Target, a VOC domain-containing protein: MPVTGPDFVSLQVRDLDAAQAFYEQYLGLVRSQAGPPHAVVFETKPIAFALRDVVPGTDLASVAQPGIGAAIWLHGTGVQAIHDALVADGHTIVSAPVDGPFGRTFTFADPDGYHVTLHDRA

Starting nanobody, numbered sequentially along the chain: DVQLQASGGGSVQAGGSLRLSCVASQNVSDFSVVGWYRQVPGSQRERVALILAGRAIYAGSVEGRFTISRDNAKNSIYLQMNNLKPEDSAVYYCRAIRGESYWGQGTQVTVSS

Structure prediction before any mutation:
């Protein structure tokens, strides 16, 4: 079978520059130099994570939690420090940090209301 | 039980430089986030610079002009402020976060045109 699995995730965002700044500043993601126009593709593993302008016909402003029903999990280090910085700057924490089978894990709402979970076990 | 002592403020003409220091009563490496904030009268404290997960993060208004650093041997956090502008005038507070937030007493920076 030529399909190899999930390869790319992109989120539609209201303000591409603001969303890019958020993920770079708090999560330390690095923008790829290659990518389509009107998108920010991050150099992430195992697959690419990206932000993009809203496609025509989508009214993201009328949606309280975009992406509901799908889970967005990002792996990294410094999970507690990222949480503490988000709290200090007034960002929304959906679920407080807990230790579990995926390490130290918490969930925040990004600027567009996507719920994103960080954890530190590979 | 954590004490932060901020110093290094003063008066300077626009284009000048100042270096702020913050000495902690406990190892500065024990805090998950350290940084500097500033406040003008009648406004909320605003973030100036943080060290978070090994990365320095700056407010856009100070990027390229200010540099945050940490010296674990001296148990200190620094803010080097270059090319100062009158709008940088504020009380500057150091902050350290370890579950809870700890603040220094502040040091006044005044930049005259």

Nothing here is measured: every structure, and every effect on binding, comes from computational prediction.

## Round 1: L52F and I97V

The binder's Leu52, in CDR2, rests against target Ala81, Ile82 and Ala85, while Ile97 in CDR3 touches target Asp84. Together the replacements are predicted to impair binding, and the starting design remains the incumbent. The variant cannot be placed reliably. Phenylalanine may crowd the helix or valine may fall short of it, but the two effects are not separable.

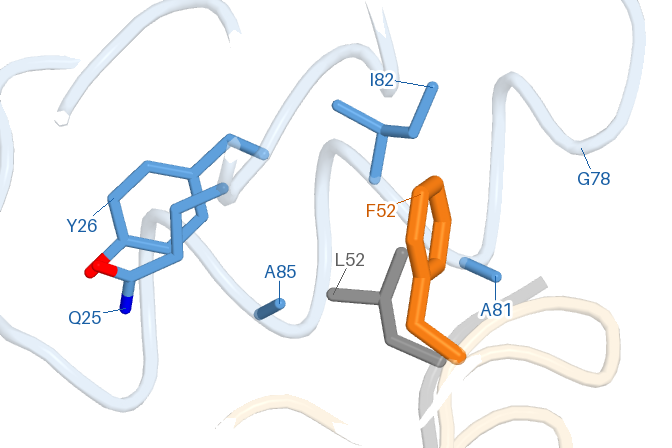
L52F overlaid on the incumbent's pose near target Ala81, Ile82 and Ala85, with the old side chain gray, the new one orange and target residues blue. These views use one predicted model apiece and draw its polar contacts as dashes; the text goes by what most predictions agree on, which may be fewer bonds.

## Round 2: S32R

Ser32 in CDR1 touches target Ala81 and hydrogen-bonds to Asp84. Arginine here is predicted to impair binding and is dropped. No dependable pose emerges. Although it could pair with an aspartate, arginine is probably too long for a spot so close to the helix.

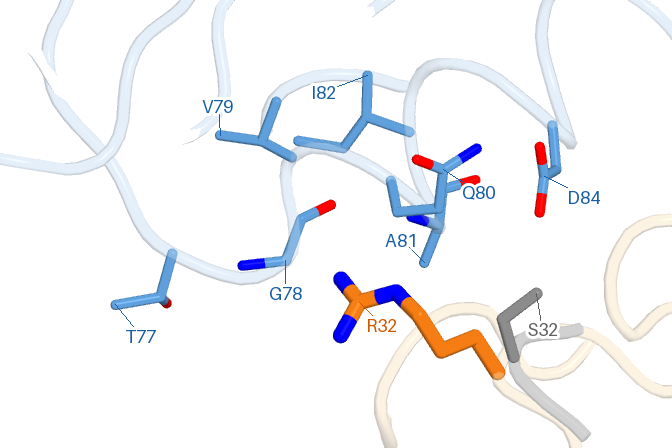
S32R overlaid on the incumbent's pose near target Gln80, Ala81 and Asp84.

## Round 3: I97G

This replacement removes the CDR3 side chain that lies against target Asp84. Predicted binding is impaired, so Ile97 stays. The binder's position becomes uncertain, perhaps because glycine both gives up a contact and loosens the loop.

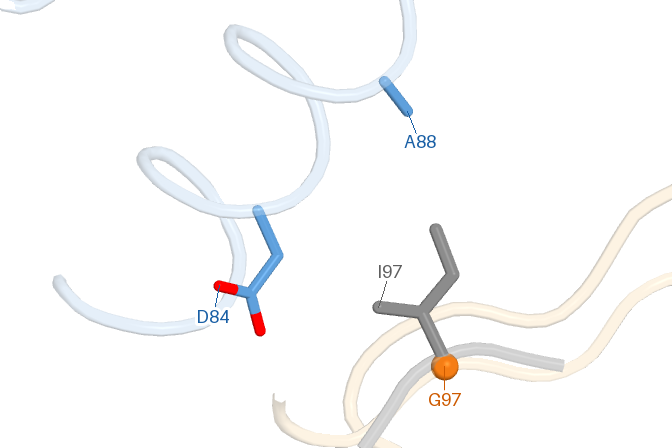
I97G overlaid on the incumbent's pose beside target Asp84 and Ala88.

## Round 4: S32L and I97T

Both original binder residues meet target Asp84, Ser32 through a hydrogen bond and Ile97 through packing. The pair is predicted to impair binding and is set aside. The complex is too uncertain to read. Leucine has no hydroxyl and threonine offers less nonpolar surface than isoleucine, so either could be responsible.

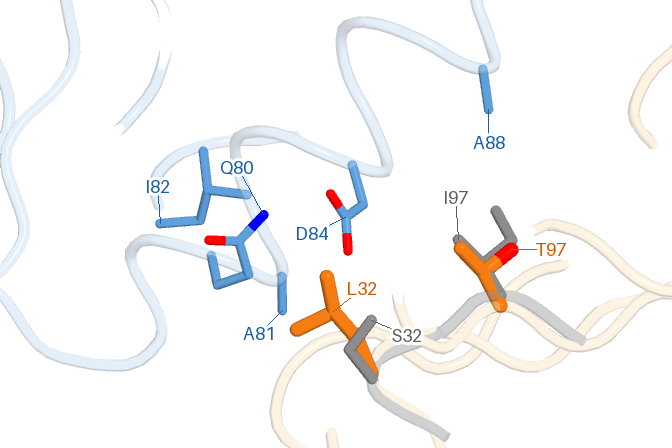
S32L and I97T overlaid on the incumbent's pose near target Ala81, Asp84 and Ala88.

## Round 5: S32M and R95P

Ser32, the partner of target Ala81 and Asp84, changes along with Arg95, a CDR3 residue lying against target Ala88. The prediction is that binding is impaired, and the incumbent stands. No trustworthy arrangement is found. Proline removes a charge and may distort the base of CDR3, though methionine could share the blame.

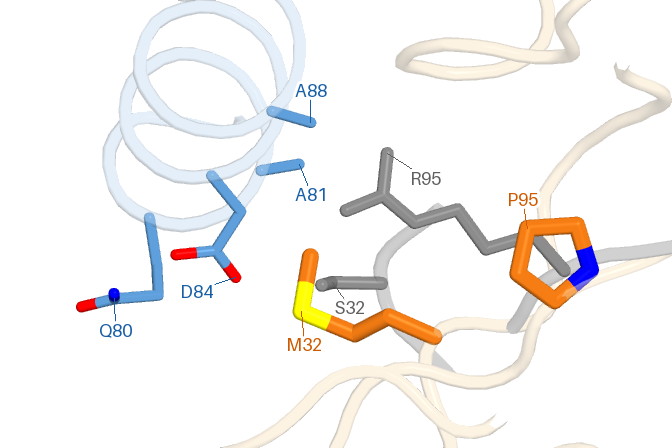
S32M and R95P overlaid on the incumbent's pose near target Ala81, Asp84 and Ala88.

## Round 6: L52K

Lysine takes the place of the binder leucine covering target Ala81, Ile82 and Ala85. It is predicted to impair binding and is not kept. The docking is unresolved, plausibly because this nonpolar patch cannot compensate a buried charge.

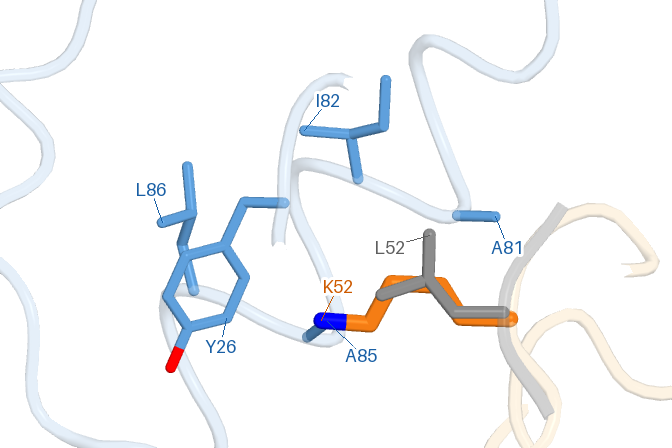
L52K overlaid on the incumbent's pose near target Tyr26, Ala81, Ile82 and Ala85.

## Round 7: L52I and A56P

Leu52 sits on that same patch, while Ala56, also in CDR2, has no stable contact with the target. The combination is predicted to improve binding greatly and becomes the incumbent. Ile52 retains all three contacts and adds target Tyr26; Pro56 makes no lasting contact. Isoleucine's branching may fit the patch better and proline may stiffen the loop, but neither can be credited alone.

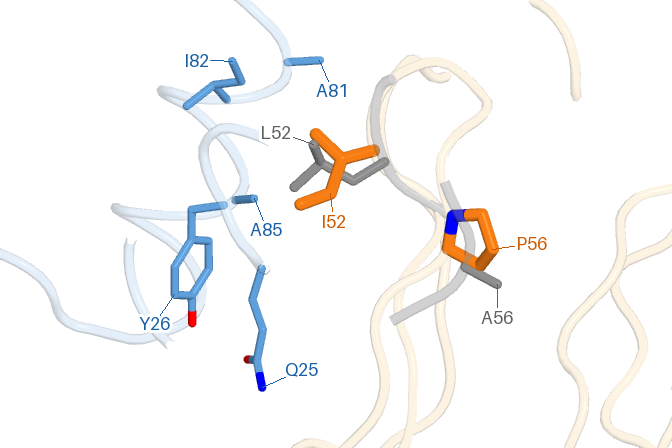
L52I and A56P with target Tyr26, Ala81, Ile82 and Ala85.

## Round 8: D30S

Asp30 lies in CDR1 and makes no persistent contact with the target. Serine is predicted to impair binding severely, so the aspartate stays. Ser30 does not engage the target either, and the contacts leave this loss unexplained.

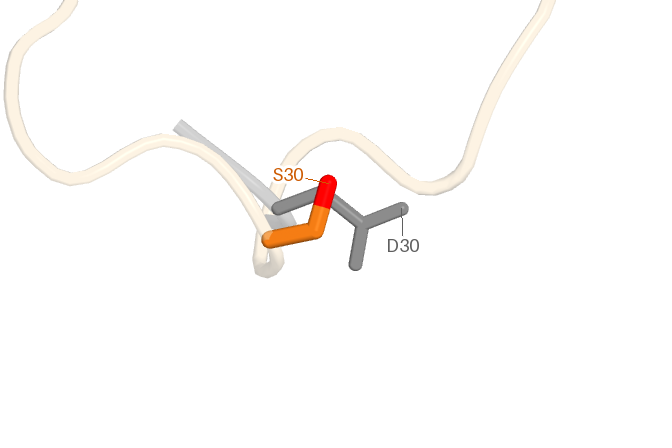
D30S, with no target residue close enough to draw.

## Round 9: I57T

In the incumbent, Ile57 of CDR2 leans on target Gln25 and Tyr26. Threonine is predicted to improve binding and is carried forward. It still touches Gln25 and now hydrogen-bonds to its backbone. In the binder's framework, Tyr37 gains contact with target Asp89, and Arg47 touches and hydrogen-bonds to target Tyr26, while Ile97 leaves Asp84. A small hydroxyl-bearing residue seems to suit the exposed backbone here and may let the binder settle differently.

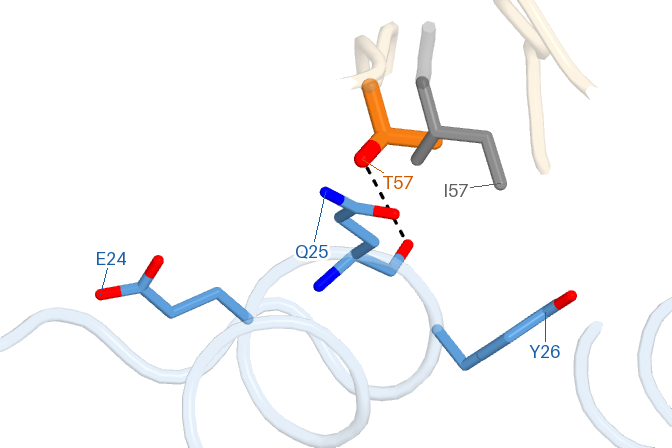
I57T with target Glu24, Gln25 and Tyr26.

## Round 10: G54D

Gly54 in CDR2 has no regular partner on the target. With aspartate, predicted binding improves, and this variant is the new incumbent. Asp54 also lacks a steady contact, and binder Arg47 loses its packing against target Tyr26. These contacts do not account for the gain; an effect on loop shape is one possibility.

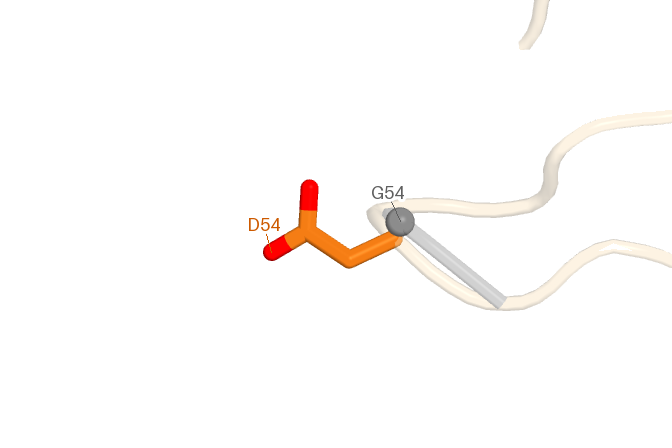
G54D, with no target residue near enough to show.

## Round 11: R55F

Arg55 in CDR2 now hydrogen-bonds to the backbone of target Gln25 and Tyr26 and lies against Gly28. The replacement is predicted to impair binding and is discarded. Phe55 holds no steady contact, although binder Arg47 picks up packing with Gln25 and Tyr26. Arginine probably donates to carbonyls at the end of this helix, which a phenyl ring cannot do.

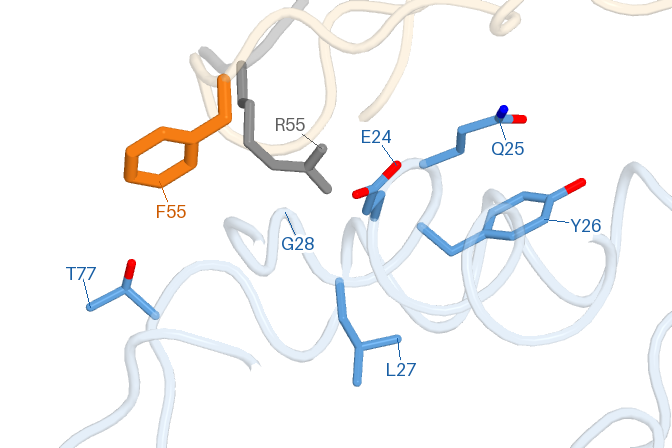
R55F with target Gln25, Tyr26 and Gly28.

## Round 12: S32V and R55N

The binder's Ser32 bonds to target Asp84, and its Arg55 to the backbone of Gln25 and Tyr26. Changing both is predicted to impair binding sharply, leaving the incumbent in place. The variant has no credible pose. Valine lacks the hydroxyl and asparagine lacks arginine's reach, so two anchors may be lost at once.

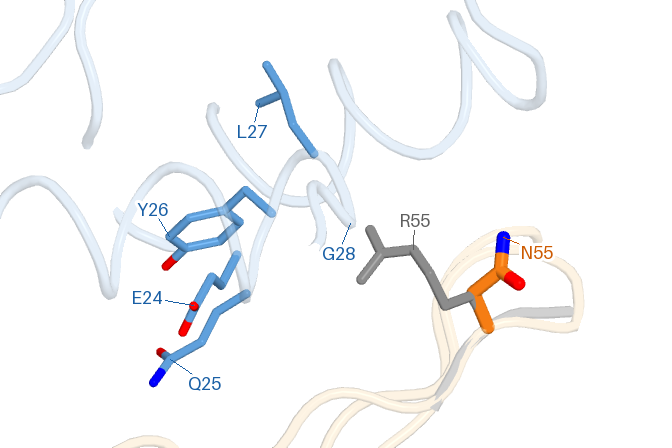
R55N overlaid on the incumbent's pose near target Gln25, Tyr26 and Gly28.

## Round 13: S32M

Methionine is now tried alone in place of the serine that meets target Ala81 and Asp84. It is predicted to impair binding heavily and is rejected. Met32 touches target Gln80 and Ala81, but the hydrogen bond to Asp84 is gone. Extra nonpolar contact apparently cannot stand in for a short polar link.

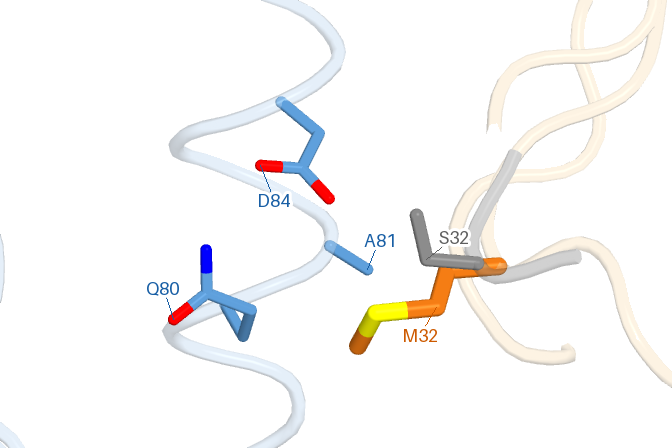
S32M with target Gln80, Ala81 and Asp84.

## Round 14: S32T

Threonine adds a methyl group to the same serine, beside target Ala81 and Asp84. Predicted binding is essentially unchanged, and the incumbent keeps Ser32. Thr32 preserves both the Ala81 contact and the Asp84 hydrogen bond, and binder Val33 gains a contact with Asp84. This suggests that the position needs a small side chain with a hydroxyl.

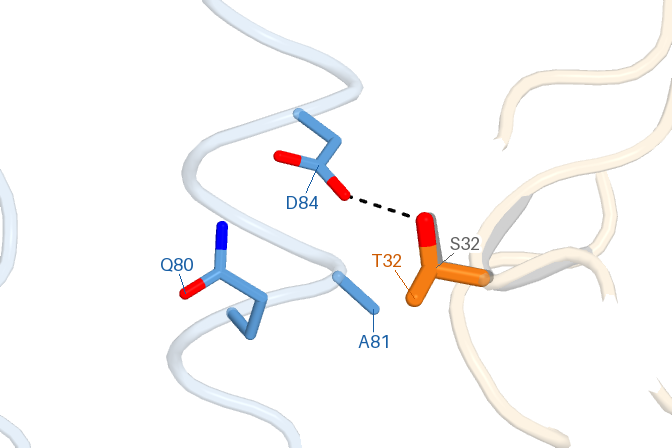
S32T with target Gln80, Ala81 and Asp84.

## Round 15: A53F

Ala53 in CDR2 only grazes target Gly78 and Ala81. Phenylalanine is predicted to impair binding substantially and is not adopted. The ring reaches target Ala81, Ile82 and Ala85, but the binder shifts. Its Tyr37 loses both packing and a hydrogen bond with target Asp89, Val33 moves from Ala81 to Asp84 and Ala88, and Ser32 gains packing with Asp84. The ring likely makes room for itself at the expense of the wider fit.

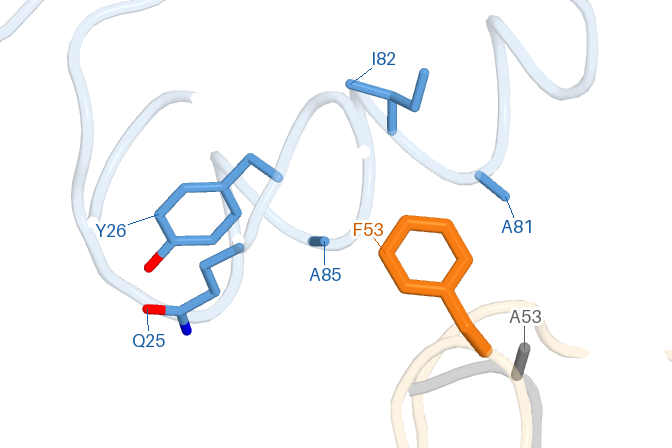
A53F with target Ala81, Ile82 and Ala85, the earlier binder overlaid on the new pose.

## Round 16: S32Y and R55K

These replacements again alter the binder's links to target Asp84 and to the backbone of Gln25 and Tyr26. A large impairment of binding is predicted, and neither is kept. The placement is unreliable. Tyrosine carries its hydroxyl on a bulky ring, and lysine keeps the charge without arginine's broad hydrogen-bonding head; either difference could matter.

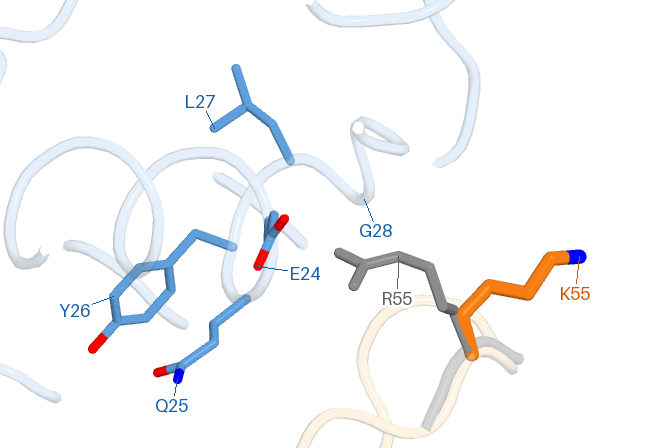
R55K overlaid on the incumbent's pose near target Gln25, Tyr26 and Gly28.

## Round 17: L50K

Leu50 in CDR2 makes only glancing contact with target Ala85 and Asp89. Lysine is predicted to impair binding, so leucine remains. Lys50 hydrogen-bonds to target Gln25 and forms a salt bridge with Asp89, and binder Arg47 gains packing with Gln25. However, the binder's Tyr37 loses Asp89 and its Val33 loses Ala81. The new salt bridge may simply displace better interactions.

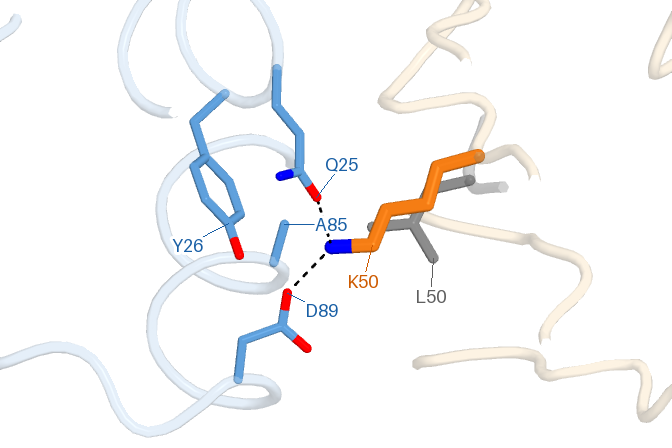
L50K with target Gln25, Ala85 and Asp89.

## Round 18: Y58W and I97S

Tyr58 in CDR2 hydrogen-bonds through its backbone to target Gln25, and Ile97 now rests on target Ala88. The pair is predicted to impair binding greatly and is dropped. Trp58 keeps the backbone bond, whereas Ser97 has no stable contact. Losing nonpolar bulk at 97 would fit round 3, but the tryptophan may also contribute.

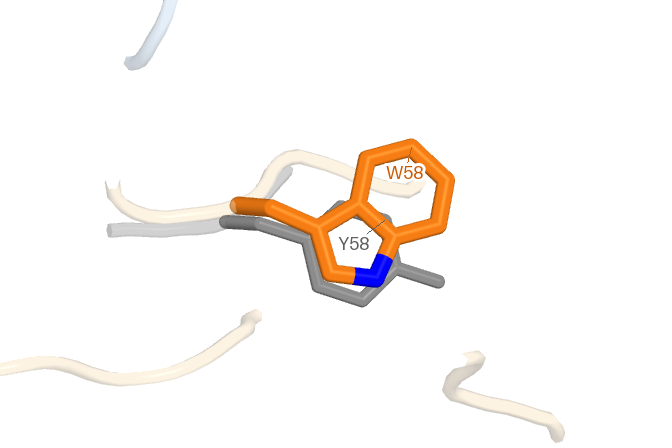
Y58W, with no target residue close enough to draw.

## What the predictions favor

The best design is the incumbent from round 10. It carries L52I, G54D, A56P and I57T, has a confidently modelled interface, and is predicted to bind far better than the start.

Final sequence: DVQLQASGGGSVQAGGSLRLSCVASQNVSDFSVVGWYRQVPGSQRERVALIIADRPTYAGSVEGRFTISRDNAKNSIYLQMNNLKPEDSAVYYCRAIRGESYWGQGTQVTVSS

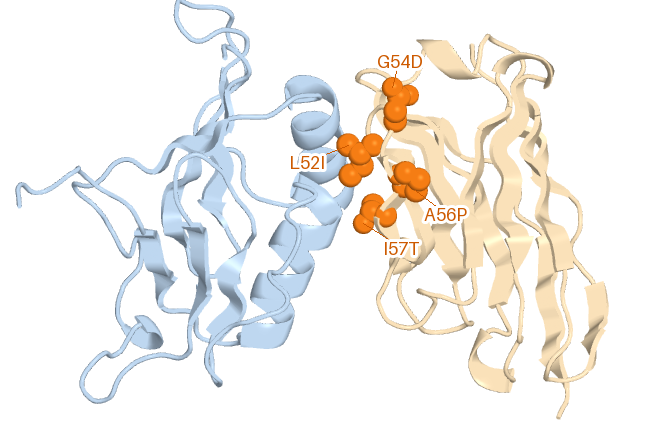
The final complex, target pale blue and binder pale orange, with side chains that differ from the start as orange spheres.

On the target helix running from Ala81 to Asp89, the predictions favor compact nonpolar side chains over the hydrophobic surface and polar partners for the aspartates. The binder's Ile52 covers Ala81, Ile82, Ala85 and nearby Tyr26, its Val33 meets Ala81 and Ala85, and its Ile97 meets Ala88. Serine or threonine at binder position 32 bonds to Asp84. Target Asp89 takes a hydrogen bond from binder Tyr37 and salt bridges from Arg47 and Arg95, the latter also bonding to the Ala88 backbone.

Around target Gln25 and Tyr26, the models favor hydrogen bonding: binder Arg55 and Thr57 reach the target's backbone, supported by Arg47 and the main chain of Tyr58. Binder Asp30 and Asp54 are also preferred, for reasons the contacts do not reveal.

The predictions argue against long or hydroxyl-free side chains at binder position 32, lysine at 50 or 52, a bulky ring at 53, giving up Arg55, and shrinking Ile97. Added contacts are no advantage in these models when they displace the ones already holding the binder in place.